The surface that the nanobody came to cover on TFB5, a subunit of the general transcription and DNA repair factor IIH from the PX clade, was made up of β-strands, helices and the loops between them. Every structure and every effect on binding described here came from computation, not from experiment.

Target sequence: MSNVRTSRKGVLITCDVPTKQFILHLNSKQAQGFIINDLDETHLFVEASAVHEIREQLERLQEMNVYVRQA

Starting nanobody: EVQLVESGGGLVQAGDSLRLSCTASGRISSRNPMAWFRQAPGKEREFVSVIVRSAGFTDYADSVRGRFSISADSAKNTVYLQMNSLKPEDTAVYYCAVLLYESRLDVYDSESGYHWGQGTQVTVSS

Predicted structure:
Amino acid sequence: MSNVRTSRKGVLITCDVPTKQFILHLNSKQAQGFIINDLDETHLFVEASAVHEIREQLERLQEMNVYVRQA
Amino acid sequence: EVQLVESGGGLVQAGDSLRLSCTASGRISSRNPMAWFRQAPGKEREFVSVIVRSAGFTDYADSVRGRFSISADSAKNTVYLQMNSLKPEDTAVYYCAVLLYESRLDVYDSESGYHWGQGTQVTVSS
């Protein structure tokens, strides 16, 4: 047990429910996935290496929508 | 509006322990990440620890992992940082912070829109 270190290379993501569902969809398209822990409706702990792709896909989604929720 | 008040800082010797407290006035959801950051003179404010109470999740900077422990008392709207085995390099102003906005990917960055407390000085001698 001492060598399982899921939290050391991960990043906490806080997001709204629709954004989380989109991220879960992105994760399902990959064989290994990038989600370390699905924490609750608005929080995920993901591989640090995945953050860039997640951000890019969220930006692309925002460009497709005229009214995107801000902060 | 939310205000955060830190307490528990002081001057201690290397190897000592301190417990910092942060009490929030106002309403904070258990879903809002609450964090400790610290800033030494001449350095950028750096991440120390985060807790998400609703998820029972905690994380730590590598420099403090194993020595520091973050916890919360939701009944008192209070977050704690237990700091053990203190070293001179832990000397800094420690800030309590809460992230009130949704859809943040970079909770480890001090520029992510945290609401900040005033800070409490921790000085570790020798």

Residues were numbered sequentially along each chain, not by an antibody scheme. All mutations were in the nanobody, and each candidate was made from, and compared with, the best design so far.

The first candidate changed phenylalanine 57 to histidine in the binding loop CDR2 and tyrosine 108 to leucine in CDR3, and predicted affinity fell. Neither it nor the starting design could be placed reliably on the target, so contacts could not explain the loss.

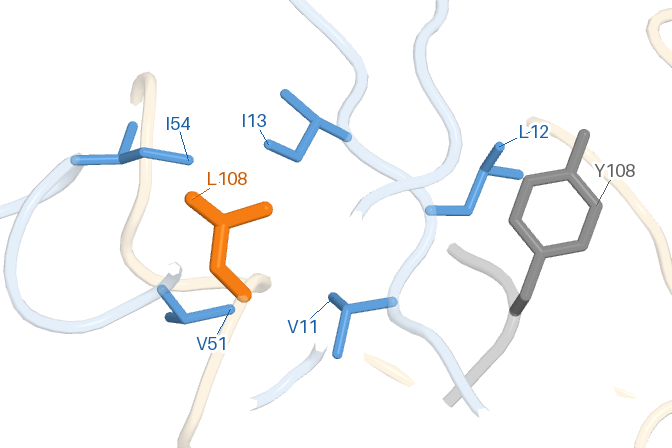
Tyrosine 108 (gray) to leucine (orange) near target Val11, Leu12 and Ile13 (blue), with the old binder laid onto the new pose. Here and below, any dashes link polar atoms that lie close in one sampled model; the discussion ignores those that don't recur across predictions.

Mutating phenylalanine 57 to isoleucine and aspartate 59 to arginine was predicted to destabilize the complex. CDR2 lost an aromatic ring and had a charge reversed, while the binding mode stayed uncertain.

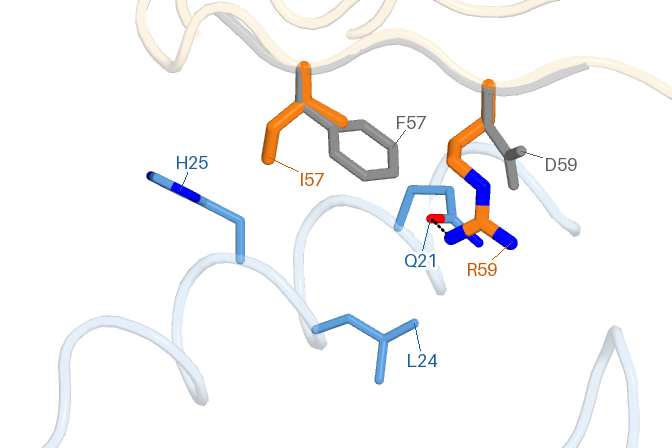
Phenylalanine 57 to isoleucine and aspartate 59 to arginine near target Gln21, Leu24 and His25, with the old binder laid onto the new pose.

In CDR3, leucine 105 to lysine with tyrosine 108 to histidine gave a predicted loss. This more polar loop found no dependable placement.

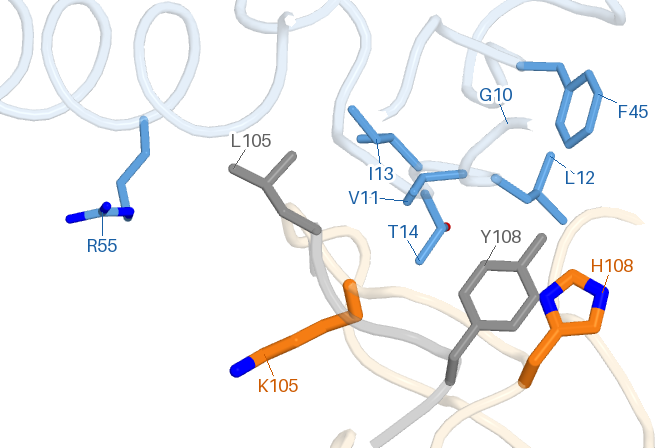
Leucine 105 to lysine and tyrosine 108 to histidine, with target Gly10 through Thr14, Phe45 and Arg55.

The next candidate combined leucine 99 to arginine with valine 107 to isoleucine, both in CDR3, and predicted affinity decreased. The effects of added charge and added bulk could not be separated.

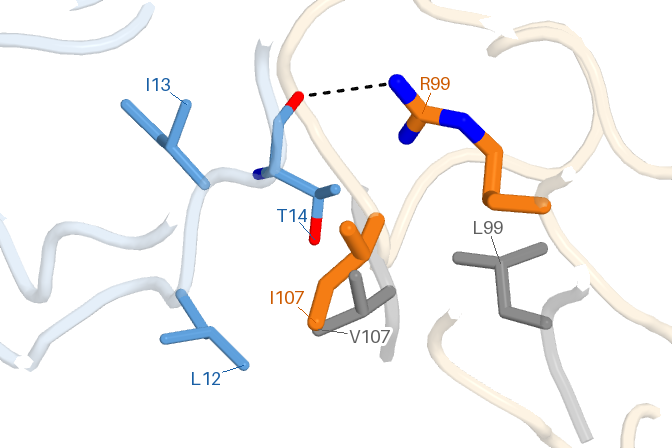
Leucine 99 to arginine and valine 107 to isoleucine beside target Leu12, Ile13 and Thr14.

Alanine 55 to arginine in CDR2, paired with leucine 105 to tryptophan in CDR3, lowered predicted affinity. Both side chains grew, but the nanobody's position remained unresolved.

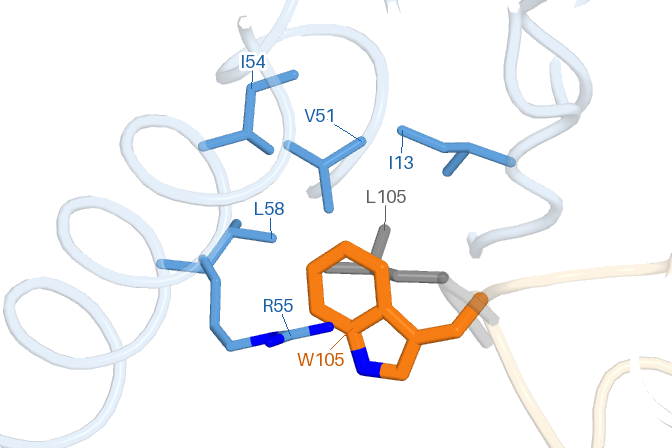
Leucine 105 to tryptophan, with target Ile13, Ile54, Arg55 and Leu58.

Changing tyrosine 108 to tryptophan alone brought a predicted loss. A larger ring apparently did not suit this position, although no trustworthy contacts showed why.

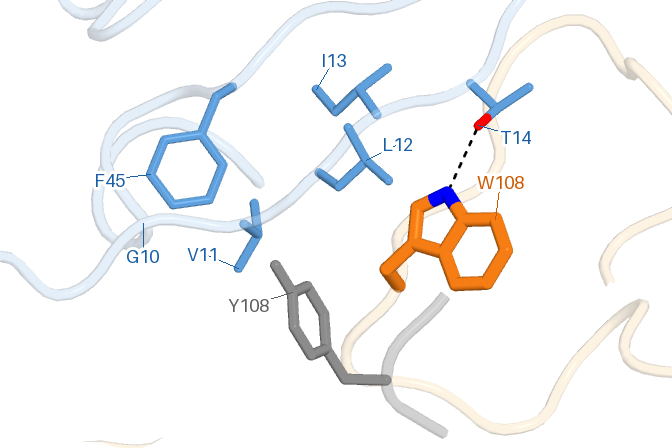
Tyrosine 108 to tryptophan near target Val11, Leu12 and Phe45.

With serine 103 to arginine and leucine 105 to histidine, both in CDR3, predicted affinity fell. The modelled complex was too uncertain to supply a reason.

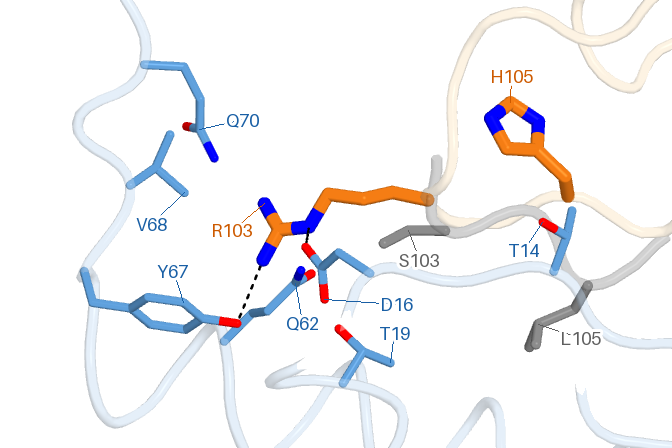
Serine 103 to arginine and leucine 105 to histidine, with target Thr14, Asp16, Thr19 and Gln62.

Valine 107 to asparagine was predicted to destabilize the complex. A polar amide replaced a hydrophobic side chain without settling the binding mode, and the starting sequence remained the best design so far.

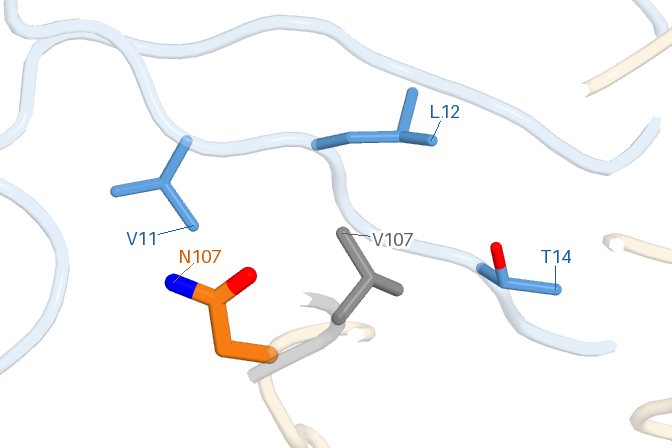
Valine 107 to asparagine beside target Val11, Leu12 and Thr14.

The next candidate changed arginine 104 to threonine and tyrosine 108 to glutamine, and predicted affinity rose. CDR3 now had a credible placement: Thr104 formed a backbone-to-backbone hydrogen bond with Thr14 on a target strand, and Gln108 grazed target Gly10 and Val11. Smaller side chains may have let the loop approach the strand, but neither mutation was tested alone. Both were carried forward.

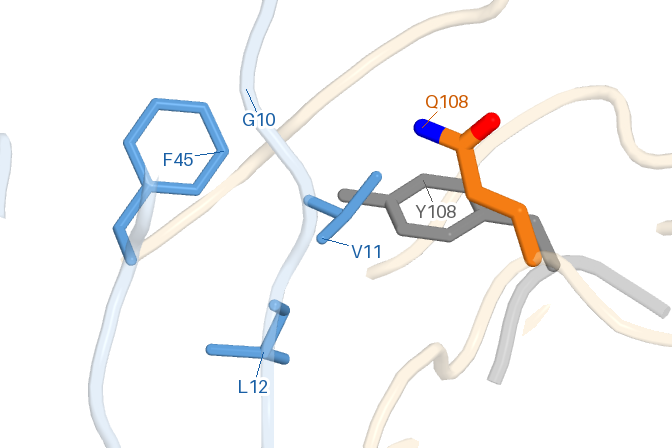
Tyrosine 108 to glutamine, with target Gly10, Val11, Leu12 and Phe45.

Serine 103 to proline produced a predicted loss. The serine had rested against target Cys15, whereas the proline variant could not be positioned reliably. Proline restricts the backbone, which may not have suited the loop as it then lay.

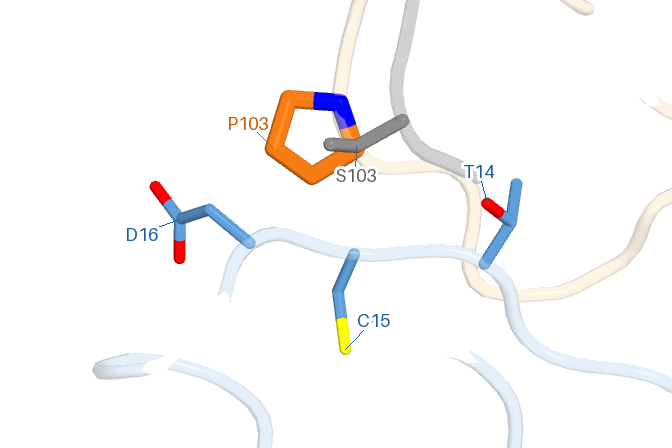
Serine 103 to proline near target Thr14, Cys15 and Asp16.

Mutating aspartate 106 to histidine in CDR3 greatly increased predicted affinity. The aspartate had lain against target Val11; the histidine instead took over from Thr104 the backbone pairing with target Thr14. Binder Ser103 and Leu105 lost their contacts with target Cys15 and Ile54, respectively, while Pro33 in CDR1 and Val50 and Val52 in CDR2 closed around target Leu12.

Removing a carboxylate from a hydrophobic neighbor plausibly let the loop shift along the strand and bring the other loops into contact. Because the new hydrogen bond used only backbone atoms, any specific role of the histidine ring was unclear. His106 was kept.

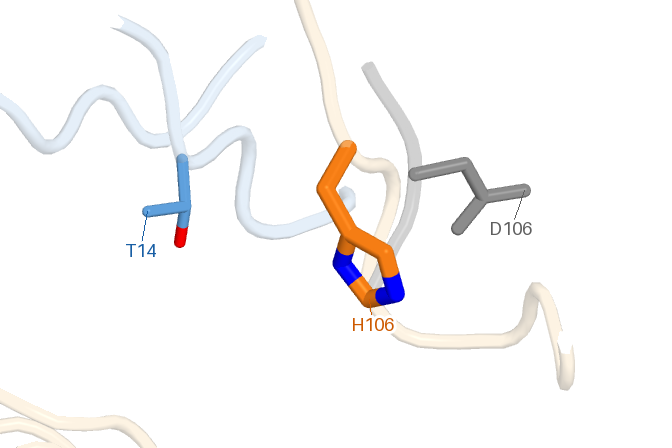
Aspartate 106 to histidine beside target Thr14, with the old binder laid onto the new pose.

When histidine 106 was changed to tyrosine, predicted affinity fell sharply. The arrangement that paired this residue with target Thr14 gave way to an uncertain one. Tyrosine offers the same backbone groups, so its longer side chain may have been hard to accommodate.

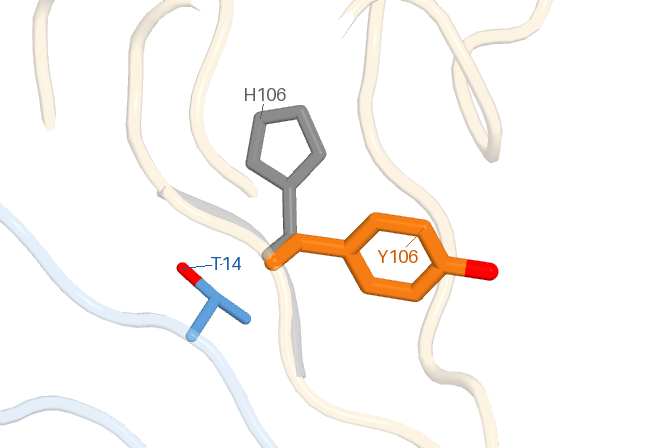
Histidine 106 to tyrosine beside target Thr14.

Valine 52 to leucine in CDR2, together with serine 103 to proline in CDR3, was predicted to stabilize the complex. Val52 had touched target Leu12 and His43; the longer leucine kept His43 and exchanged Leu12 for Leu39. Pro103 preserved the serine's backbone hydrogen bond with target Asp16 and added packing against Thr14. Binder Leu105 also regained target Ile54, and binder Val107 reached target Ile13.

Proline had been unfavorable before the loop shifted, so either its new setting suited it better or Leu52 outweighed its cost. Both mutations were retained.

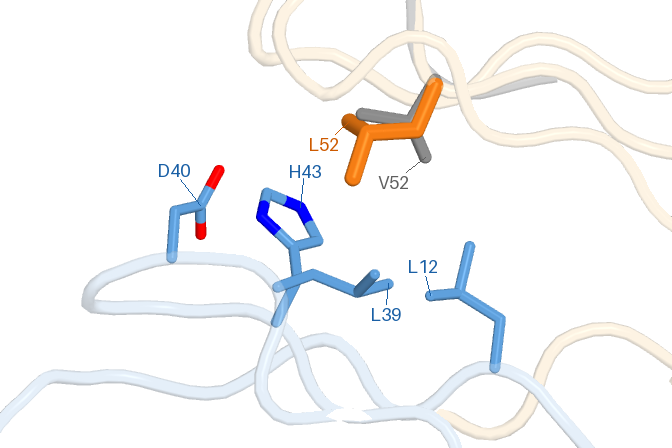
Valine 52 to leucine among target Leu12, Leu39, Asp40 and His43.

Combining valine 107 to aspartate with glutamine 108 to valine caused a large predicted loss. Val107 had nestled among target Val11, Ile13 and Val51, and the aspartate traded these contacts for a salt bridge with target Arg55. Val108 kept the backbone pairing with target Leu12 but lost glutamine's additional hydrogen bond to that backbone and its contact with Val11. The salt bridge, and a new contact between binder Leu52 and target Leu12, apparently could not repay these losses.

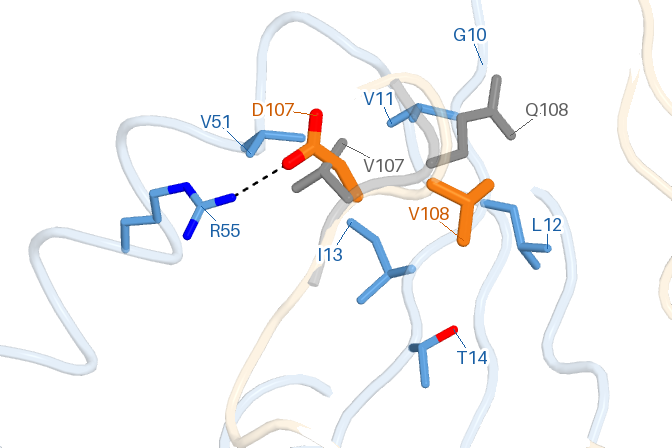
Valine 107 to aspartate and glutamine 108 to valine, with target Val11, Leu12, Ile13, Val51 and Arg55.

Serine 54 to phenylalanine in CDR2 and threonine 104 to arginine in CDR3 together decreased predicted affinity greatly. Ser54 had hydrogen-bonded to target Asp40, while Thr104 had touched target Leu58 and bonded through its backbone to Thr19. The variant had no reliable placement, perhaps because one or both sites lacked room for a large side chain.

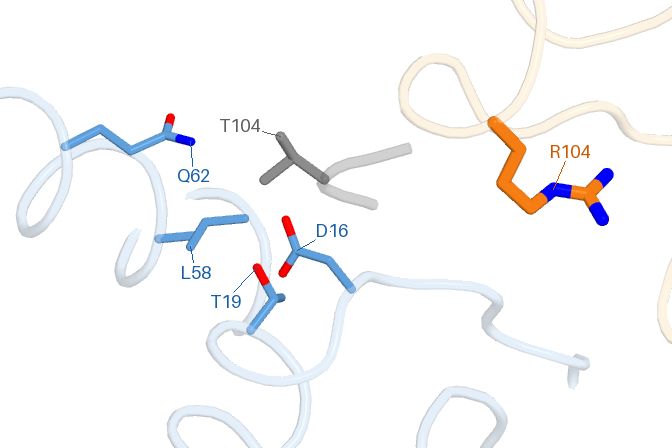
Threonine 104 to arginine near target Asp16, Thr19, Leu58 and Gln62, with the variant laid onto the earlier design's pose.

The candidate carrying phenylalanine 57 to aspartate and aspartate 59 to valine was predicted to destabilize the complex severely. Phe57 had covered target Leu12, Leu39 and Phe45, and Asp59 had also leaned on Phe45; afterward the binding mode was uncertain. Placing a charge over that hydrophobic patch was a likely cause, although the mutations were not separated.

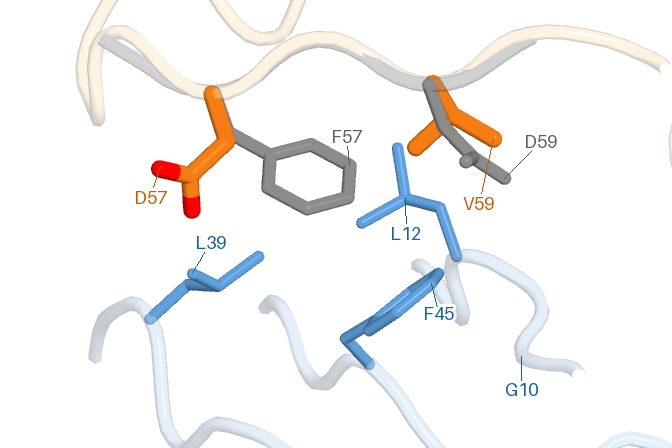
Phenylalanine 57 to aspartate and aspartate 59 to valine near target Leu12, Leu39 and Phe45, with the variant laid onto the earlier design's pose.

Valine 50 to isoleucine in CDR2 left predicted affinity essentially unchanged. Either side chain met target Leu12, suggesting room for an extra carbon. A hydrogen bond from binder Arg31 to target Thr42 and a salt bridge from binder Asp62 to target Lys9 disappeared at no evident net cost. Valine was kept.

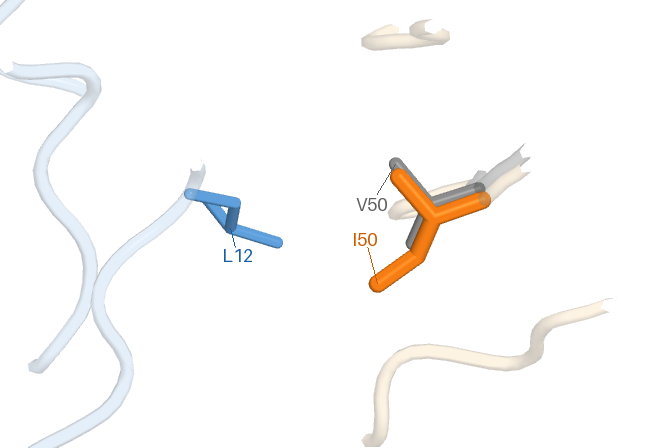
Valine 50 to isoleucine beside target Leu12.

On mutation of valine 107 to arginine, predicted affinity fell steeply. The arginine still touched target Val11 and Val51 but no longer Ile13. Both charges had now accompanied large predicted losses here, suggesting that the site preferred a compact, nonpolar side chain.

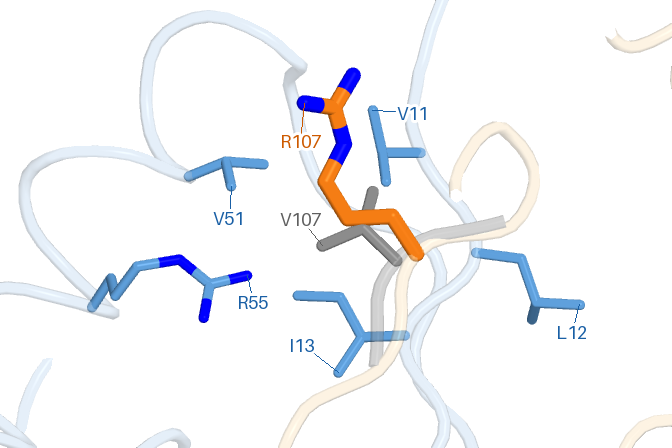
Valine 107 to arginine among target Val11, Ile13, Val51 and Arg55.

Leucine 99 to valine in CDR3 made little difference to predicted affinity. Leucine had packed against target Thr14, which the shorter valine only brushed, and binder Glu102 lost its contact with target Thr42 while binder Leu52 gained one with target Leu12. These changes were presumably minor or offsetting, and Leu99 stayed.

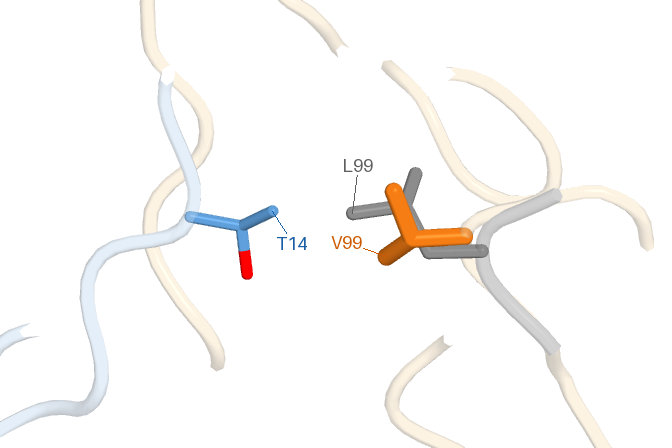
Leucine 99 to valine beside target Thr14.

The best design overall carried valine 52 to leucine, serine 103 to proline, arginine 104 to threonine, aspartate 106 to histidine and tyrosine 108 to glutamine. It showed a large predicted gain over the start and a confidently modelled interface.

Final nanobody: EVQLVESGGGLVQAGDSLRLSCTASGRISSRNPMAWFRQAPGKEREFVSVILRSAGFTDYADSVRGRFSISADSAKNTVYLQMNSLKPEDTAVYYCAVLLYEPTLHVQDSESGYHWGQGTQVTVSS

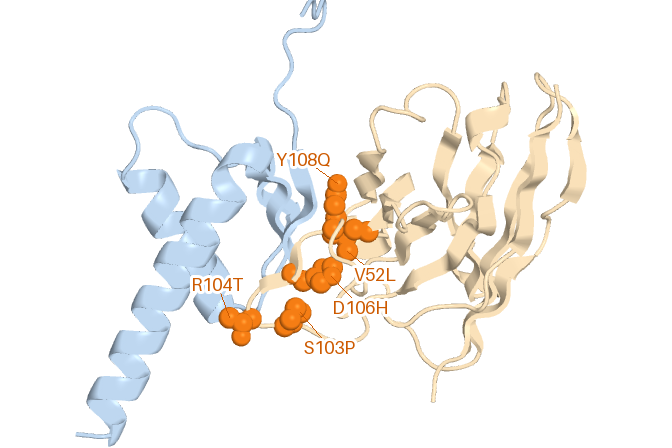
The whole final complex, with the target pale blue, the binder pale orange and the side chains that differ from the start as orange spheres.

The predictions favored a binder whose CDR3 ran along the target's strand, with Pro103, His106 and Gln108 pairing backbone to backbone with target Asp16, Thr14 and Leu12. Histidine was strongly preferred to aspartate or tyrosine at 106, and glutamine at 108 supplied an extra hydrogen bond. Nonpolar Leu105 and Val107 bridged target Ile13 and the helix bearing Val51, Ile54 and Leu58, with the small Thr104 alongside.

They also favored hydrophobic cover for target Leu12, Leu39 and Phe45, provided by binder Pro33, valine or isoleucine at 50, Leu52 and the aromatic Phe57, with a small polar Ser54 facing target Asp40. Position 99 tolerated a shorter aliphatic residue. The predictions argued against charge at 107 and, on evidence from paired mutations only, against charge at 57 and bulky side chains at 54 and 104.